The target is a bacterial phosphodiester glycosidase domain-containing protein.

Target sequence: MNSTKVIVDTASESDCGNDCPVLTLADYVSRNGAWAGINGSYFCPASYPSCAGKTNSFDTLVMNKNKRYFNSDNNVYSTVPAAIFSAGSARFVGQSLEWGRDTGPDSVIANYPLLVAGGNINFTEAPNEPKFGGKAARTFIAAKGNMVYIGIVQGASMGESAKVLKALGMDGALNLDQGGSTALWHGGYKAGPGRNIPNAILFVNR

Starting nanobody, numbered sequentially like the target: EVQLVESGGGVVQPGGSLRLSCVASRIFGHHGVFAWYRQTPGNQRDWLATIEGDGSTEYADSVKGRFTVSRDNAKNTVYLQMNSLRPEDTALYYCRDVFLQYWGQGTLVTVSS

Backbone model:
Amino acid sequence: MNSTKVIVDTASESDCGNDCPVLTLADYVSRNGAWAGINGSYFCPASYPSCAGKTNSFDTLVMNKNKRYFNSDNNVYSTVPAAIFSAGSARFVGQSLEWGRDTGPDSVIANYPLLVAGGNINFTEAPNEPKFGGKAARTFIAAKGNMVYIGIVQGASMGESAKVLKALGMDGALNLDQGGSTALWHGGYKAGPGRNIPNAILFVNR
Amino acid sequence: EVQLVESGGGVVQPGGSLRLSCVASRIFGHHGVFAWYRQTPGNQRDWLATIEGDGSTEYADSVKGRFTVSRDNAKNTVYLQMNSLRPEDTALYYCRDVFLQYWGQGTLVTVSS
């Protein structure tokens, strides 16, 4: 039985502020010898007015498989949740700054919202608020015991995604980028290929 | 620690205008979702408006046409422009970071003659 390692890979070799390189999920899978993968965190799409001059730059903190940091300039602004990977396991923190970088993780990816924490629903829509985001394909990274899961909750609001992952018994679950970035690979695309992306989460043997 | 700090509240006559600001201590990111709520004593917080990362907005019927939500990601700030104010708009106004589920401390708006 082979040991699985969960890694974050980035098209850029170092932090990048504008016109940042992107790859397909298939490229990330191929160059890492991965057997499964999913699109990564939010980034700055050209279609958002606020992204002029910073196209494809990272919106959240990443430490890639080579221990290179992306978008890490201010700990106060590293308050979004993160998934932290060590070998074939994952743990989740409510704020990136809590991740404990001295613990030697293999890679880290921050994103939001954190859907399940400590085995409980962590994200709900506020009372009297319209359901956010409508029904969509909701990509996730999650853990239950020693197992790490990637996947898509189809036709769900953000809050419904949290409920599904709680019902599946996840101990922690983090939302990933969606829409045109959506891509899932296991022996070929199960969703996508989508747009080229600046980072991805991959399952490799080691 | 994440903080959301509202400002711009005050006393205004009926028919007047105010602009509320909400400054976040974290960088919004381009996918952050922010909302405005208000609360009167003894009642639950009422949702007023939401603004998404792409600039899309949604409003409660009670304020549609009078209130406008906007954002300036470079300043990590969300605004609520309130026009044609009425006495029933008197409340404590809160900003909320929807995805991270944080609330501000609120800013008081009083509409009285």
């Amino acid at each position: 039985m082979n040991s699985t390692k969960v890694i974050v890979d980035t098209a850029s070799e170092s932090d990048c502020g504008n016109d940042c390189p992107v790859l397909t999920l298939a490229d990330y899978v191929s160059r890492n010898g991965a057997w499964a993968g999913i699109n990564g965190s939010y980034f700055c799409p050209a279609s958002y007015p606020s992204c002029a001059g910073k196209t494809n730059s990272f919106d959240t903190l990443v430490m890639n498989k080579n221990k290179r940091y992306f978008n890490s300039d201010n700990n106060v602004y590293s308050t979004v949740p993160a998934a932290i990977f060590s070998a074939g396991s994952a743990r989740f923190v409510g704020q990136s700054l809590e991740w404990g970088r001295d613990t030697g993780p293999d890679s880290v990816i921050a994103n939001y919202p954190l859907l399940v924490a400590g085995g409980n629903i962590n994200f709900t829509e506020a009372p009297n608020e319209p359901k956010f985001g409508g029904k969509a394909a909701r990509t996730f990274i999650a853990a239950k015991g020693n197992m790490v899961y990637i996947g898509i909750v189809q036709g769900a609001s953000m809050g419904e995604s949290a409920k599904v992952l709680k019902a599946l018994g996840m101990d922690g679950a983090l939302n990933l980028d969606q829409g045109g970035s959506t891509a899932l690979w296991h022996g070929g695309y199960k969703a996508g290929p989508g747009r080229n992306i600046p980072n991805a989460i991959l399952f490799v043997n080691r | 620690e994440v903080q959301l700090v509202e400002s711009g509240g005050g006393v205004v006559q009926p028919g007047g205008s105010l602009r509320l600001s909400c400054v976040a201590s974290r960088i919004f990111g381009h996918h952050g979702v922010f909302a405005w709520y208000r609360q009167t004593p003894g009642n639950q917080r009422d949702w007023l408006a939401t603004i998404e990362g792409d600039g899309s907005t949604e409003y409660a019927d009670s304020v549609k046409g009078r209130f406008t939500v906007s954002r300036d990601n470079a300043k990590n700030t969300v605004y609520l422009q309130m026009n044609s104010l009425r006495p029933e708009d008197t409340a404590l106004y809160y900003c909320r970071d929807v995805f991270l589920q944080y609330w501000g401390q609120g800013t008081l708006v009083t509409v009285s003659s």

All structures and binding changes here are computed predictions, not laboratory measurements.

## Variant 1

What happens with glutamate in place of the binder's Gly55 (CDR2) and tryptophan in place of Phe99 (CDR3)?

Prediction: Predicted affinity increases. Glu55 reaches target Pro49, where glycine had no stable contact. Trp99 keeps phenylalanine's target partners, Tyr112, Pro113, Phe123, Phe132 and Met158, and may fill this hydrophobic pocket better. Either substitution could be responsible, and both enter the parent sequence.

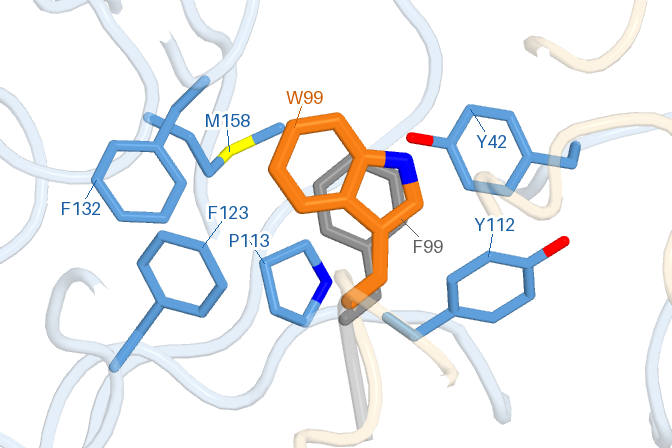
Tryptophan (orange) in place of Phe99 (gray), with target residues in blue, including Tyr112, Phe123 and Phe132. The close-ups each come from a single predicted structure, whose polar contacts are dashed; the description keeps to bonds found in a majority of the models.

## Variant 2

What about isoleucine in place of Trp99 and glutamine in place of Tyr102, both in CDR3?

Prediction: Predicted affinity decreases sharply. The pose shifts, and Ile99 retains only target Tyr112, suggesting it is too small for the pocket. Gln102 loses tyrosine's light contact with target Thr79 and Gln95. The parent sequence stays.

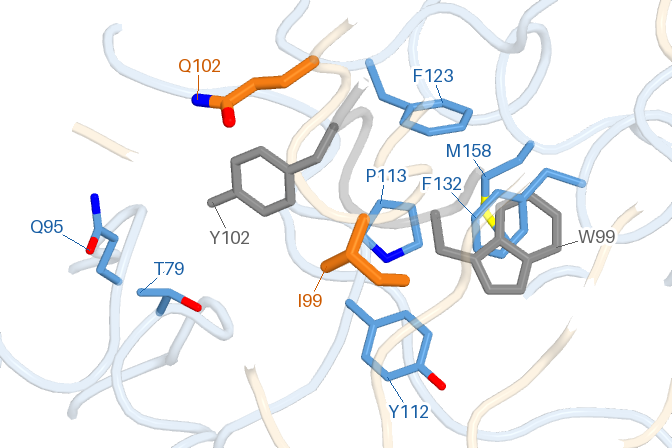
Isoleucine at 99 and glutamine at 102, with target Thr79, Tyr112 and Phe132.

## Variant 3

How does CDR3 respond to lysine in place of Arg96 and leucine in place of Tyr102?

Prediction: The pair decreases predicted affinity and is dropped. Lys96 forms a salt bridge with target Glu129, which arginine only grazed. However, Leu102 loses touch with the target, and binder Gln101 loses its hydrogen bond to target Asn122, perhaps outweighing that gain.

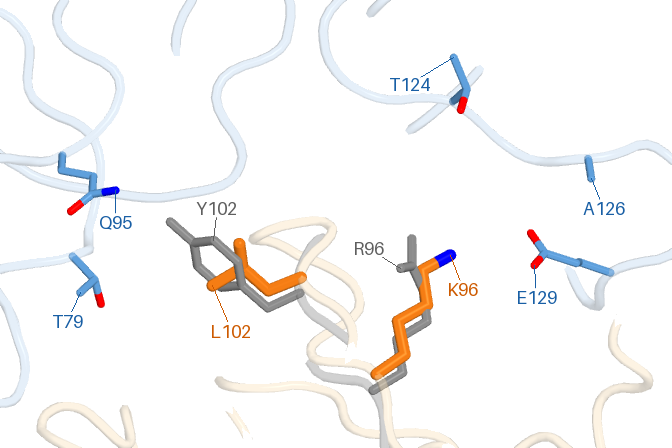
Lysine at 96 and leucine at 102, with target Thr79, Gln95 and Glu129.

## Variant 4

What follows from tyrosine in place of Gly32 (CDR1) and proline in place of Asp54 (CDR2)?

Prediction: A large decrease in predicted affinity leaves the parent sequence unchanged. Tyr32, like glycine, merely brushes target Tyr112. Pro54 gives up aspartate's contact with target Tyr48 and skims target Ser50. These small changes explain little, though both substitutions could strain their loops.

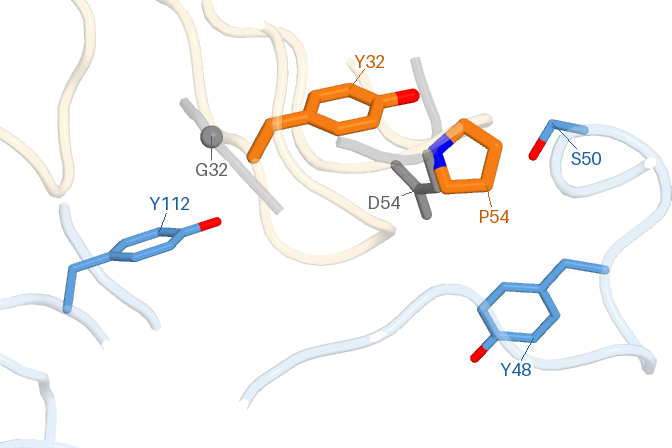
Tyrosine at 32 and proline at 54, with target Tyr48, Ser50 and Tyr112.

## Variant 5

Suppose CDR1 has leucine in place of Phe28 and isoleucine in place of Val33. What changes?

Prediction: Predicted affinity increases, and both are kept. Neither old residue held a stable contact in the parent sequence. Leu28 now grazes target Tyr112, while the longer Ile33 reaches target Phe132, plausibly burying more hydrophobic surface.

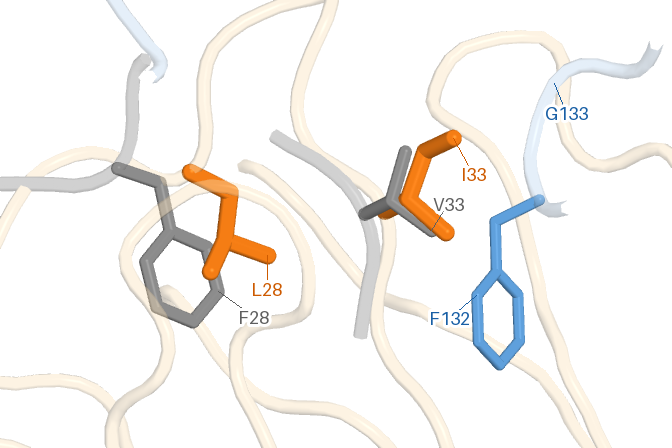
Isoleucine at 33 and leucine at 28, with target Phe132 and Gly133.

## Variant 6

What is the effect of leucine in place of Gly29 (CDR1) and tyrosine in place of Thr50 (CDR2)?

Prediction: Together they increase predicted affinity. Leu29 lies against target Val80 and Tyr112, where glycine made no lasting contact. Tyr50 keeps threonine's contact with target Phe132 and adds target Pro130. Either nonpolar contact could help, and both substitutions join the parent sequence.

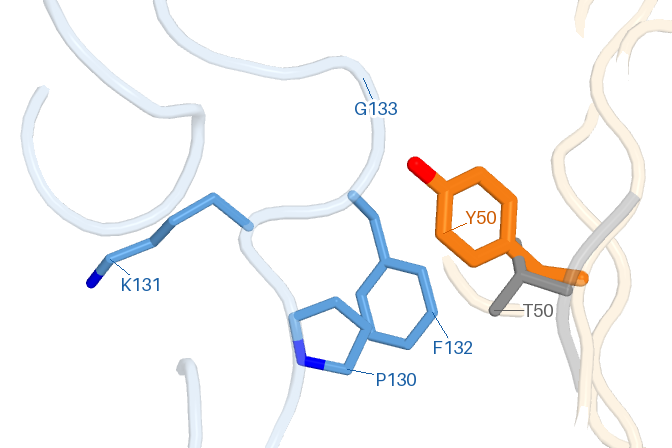
Tyrosine in place of Thr50, with target Pro130 and Phe132.

## Variant 7

How does CDR1 fare with isoleucine in place of Leu29 and glutamine in place of Gly32?

Prediction: Predicted affinity decreases, so neither is kept. Gln32 turns glycine's faint contact with target Tyr112 into a hydrogen bond. But Ile29 loses target Val80 and Tyr112, and binder His30 leaves target Ser50 and Cys51. Branching near the backbone may fit position 29 poorly.

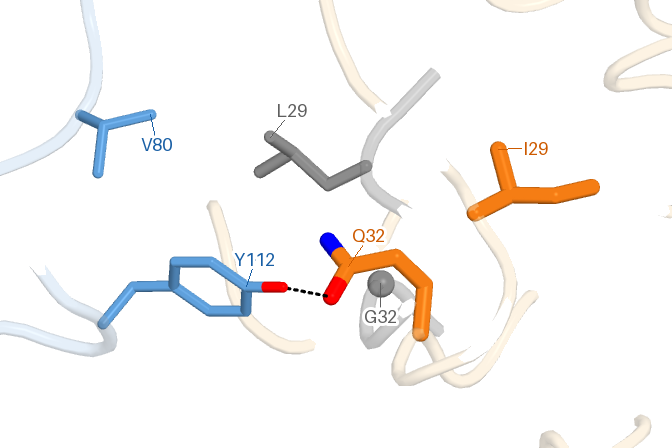
Isoleucine at 29 and glutamine at 32, with target Val80 and Tyr112.

## Variant 8

What about glutamate in place of Leu29 (CDR1) and histidine in place of Leu100 (CDR3)?

Prediction: The result is a steep decrease in predicted affinity. Both new residues hydrogen-bond to target Thr79, but both leucine contacts with target Tyr112 disappear, as does Leu29's with target Val80. Polar bonds seem a poor exchange for hydrophobic packing here. The leucines remain.

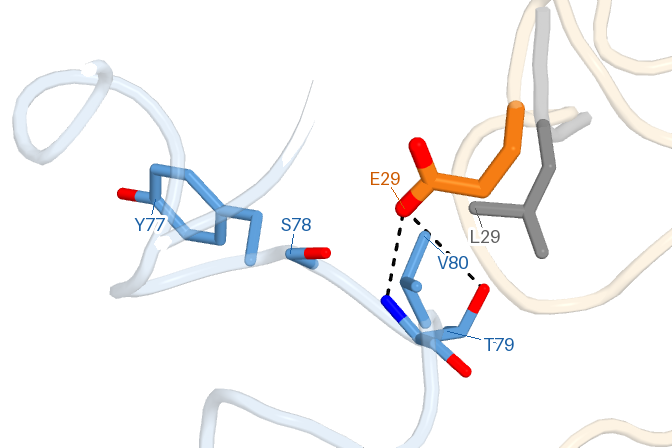
Glutamate in place of Leu29 near target Thr79 and Val80, with the old binder overlaid on the new pose.

## Variant 9

What results from asparagine in place of His31 (CDR1) and leucine in place of Trp99 (CDR3)?

Prediction: Predicted affinity decreases greatly, and the pair is discarded. His31 nestled among target Tyr42, Pro45, Tyr48 and Tyr112, hydrogen-bonding to the target's Phe43 backbone. In a different pose, Asn31 only skims target Asn74 and Ser78 through Val80. Leu99 touches target Val80 and Tyr112, vacating most of the pocket. Both rings may be anchors.

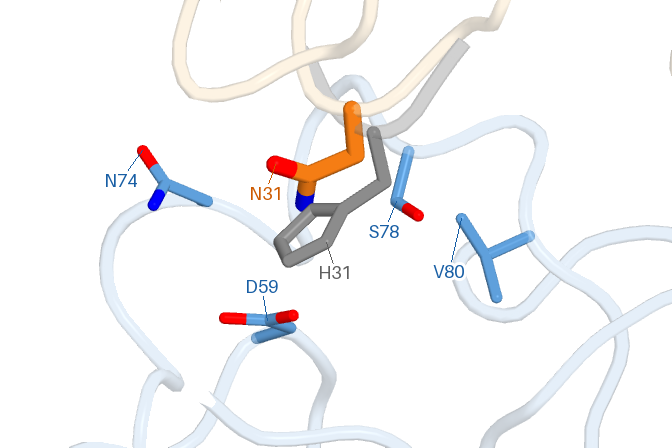
Asparagine in place of His31 near target Asn74, Ser78 and Val80, with the old binder overlaid on the new pose.

## Variant 10

How does the binder respond to alanine in place of His31 (CDR1) and phenylalanine in place of Tyr50 (CDR2)?

Prediction: Predicted affinity decreases markedly, and the parent sequence stands. No reliable pose emerges to show new contacts. Alanine lacks histidine's ring and side-chain hydrogen bonding, while phenylalanine lacks only tyrosine's hydroxyl, making position 31 the likelier cause, though unproven.

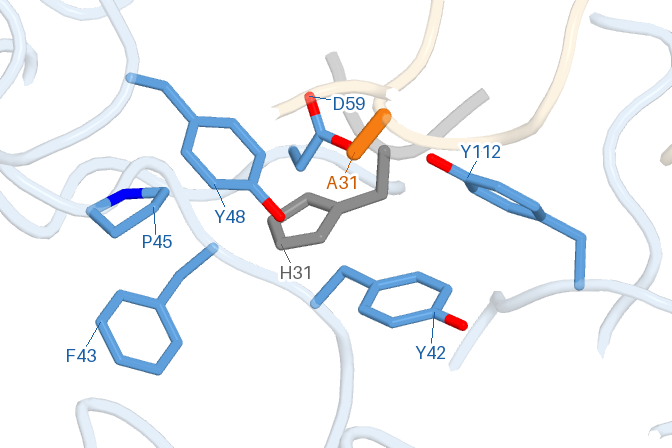
Alanine in place of His31, overlaid on the earlier pose, with target Tyr42, Phe43, Tyr48 and Tyr112.

## Variant 11

What if CDR2 carries methionine in place of Tyr50 and asparagine in place of Gly53?

Prediction: Predicted affinity decreases strongly. Met50 keeps target Phe132 but loses target Pro130, perhaps for want of a flat ring. Asn53 loses glycine's slight contact with target Tyr48. The pose shifts, detaching binder Leu29, and neither substitution is retained.

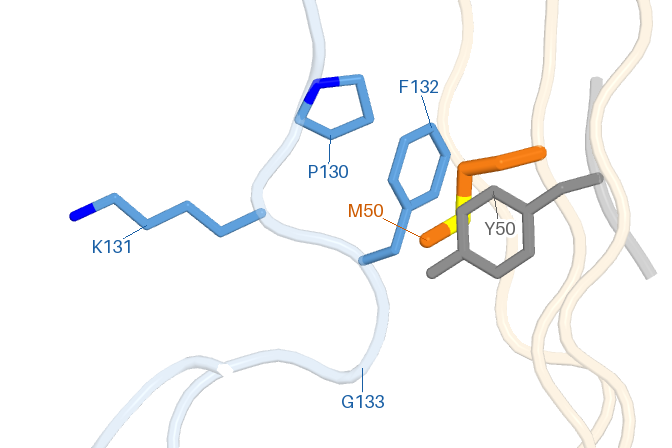
Methionine in place of Tyr50, with target Pro130 and Phe132.

## Variant 12

What comes of tyrosine in place of both Asp54 (CDR2) and Leu100 (CDR3)?

Prediction: A large decrease in predicted affinity rules the pair out. Asp54 rested against target Tyr48, and Leu100 against target Tyr112. The bulkier rings might crowd these sites, but without a dependable pose the cause is uncertain.

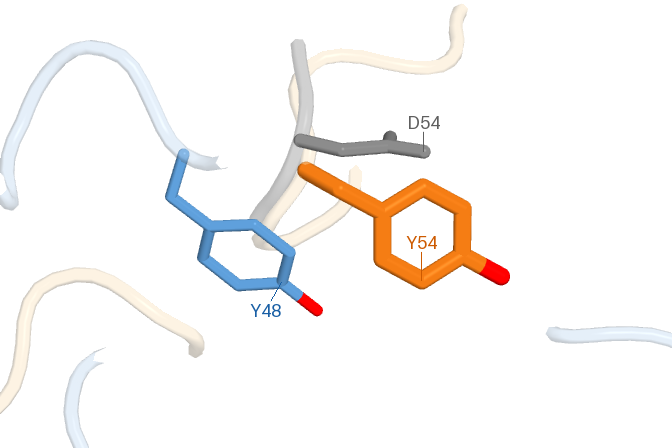
Tyrosine in place of Asp54, overlaid on the earlier pose, with target Tyr48.

## Variant 13

And valine in place of both Leu29 (CDR1) and Gln101 (CDR3)?

Prediction: Predicted affinity decreases steeply, so the parent sequence is retained. The pose changes, and Val29 loses leucine's target contacts, as isoleucine did. Gln101 lay against target Phe123 and hydrogen-bonded to the target backbone at Asn122 and Thr124. Val101, with no polar side-chain group, merely rests against Asn122.

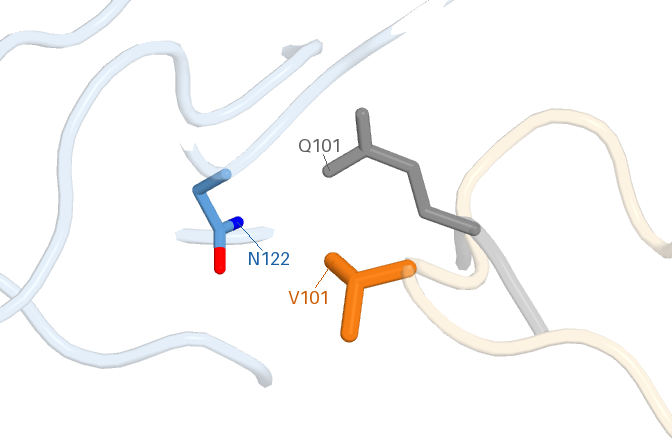
Valine in place of Gln101 near target Asn122, with the old binder overlaid on the new pose.

## Variant 14

What happens with tyrosine in place of Ile33 (CDR1) and isoleucine in place of Leu100 (CDR3)?

Prediction: The substitutions greatly decrease predicted affinity and are set aside. Tyr33 still meets target Phe132, but Ile100 trades target Tyr112 for Thr79, and binder Leu29 loses its contacts. Added bulk or altered branching may unsettle the neighboring loops.

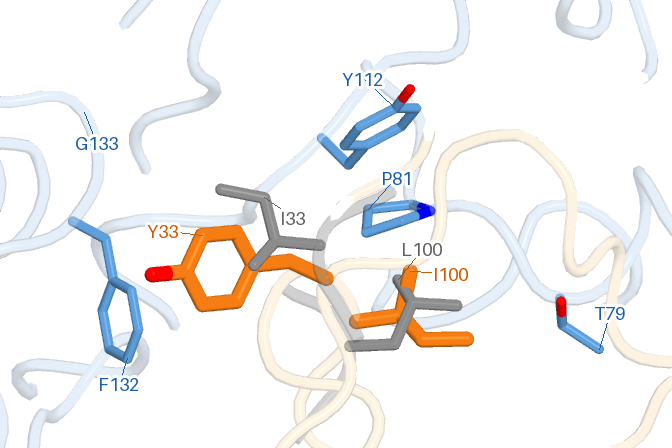
Isoleucine at 100 and tyrosine at 33, with target Thr79, Tyr112 and Phe132.

## Variant 15

How does CDR2 take glycine in place of Glu52 and aspartate in place of Gly53?

Prediction: Predicted affinity decreases, and the parent sequence stays. The old residues only brushed target Gly133 and Tyr48, respectively, and the new ones make no stable contact. Binder His30 also loses target Ser50, hinting at an indirect effect through loop shape.

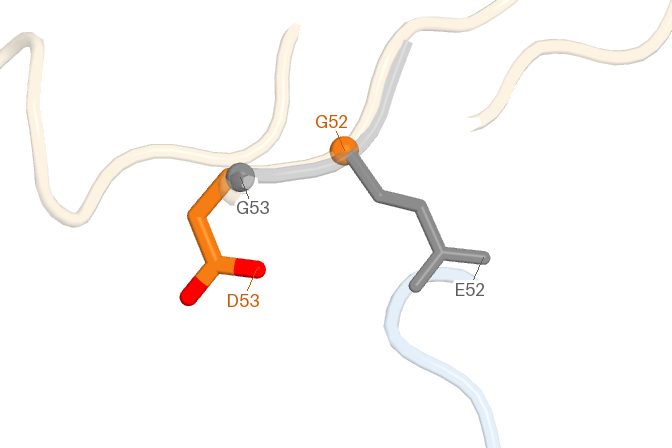
Aspartate at 53 and glycine at 52, with the old binder overlaid on the new pose and no target residue close enough to draw.

## What the predictions favor

Variant 6 is the best overall, carrying Leu28, Leu29, Ile33, Tyr50, Glu55 and Trp99. Its interface is modelled with confidence, and its predicted affinity is far above the starting design's.

Final sequence: EVQLVESGGGVVQPGGSLRLSCVASRILLHHGIFAWYRQTPGNQRDWLAYIEGDESTEYADSVKGRFTVSRDNAKNTVYLQMNSLRPEDTALYYCRDVWLQYWGQGTLVTVSS

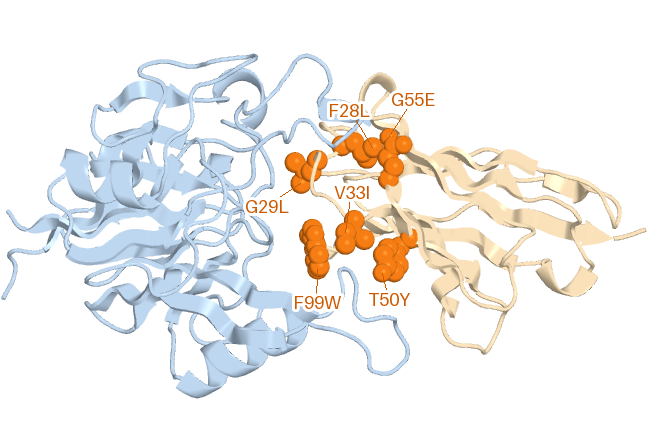
The final complex, with the target pale blue, the binder pale orange and substituted side chains as orange spheres.

Because substitutions came in pairs, individual roles remain inferences. The predictions favor a large aromatic at binder position 99, filling the target pocket of Tyr112, Pro113, Phe123, Phe132 and Met158. They favor leucines at binder positions 29 and 100 against target Tyr112, and binder Ile33 and Tyr50 against target Phe132.

Polar anchors complete the modelled interface: binder His30 bonds to target Ser50, while binder His31 and Gln101 bond to the target backbone. Binder Tyr37 and Arg96 engage target Glu129, and binder Asp54 and Glu55 cover target Tyr48 and Pro49.

The predictions argue against shrinking binder residues 31 or 99, placing polar or beta-branched side chains at 29 or 100, and replacing Gly32 or Gly53. Above all, they discourage buying a new hydrogen bond at the cost of established hydrophobic packing.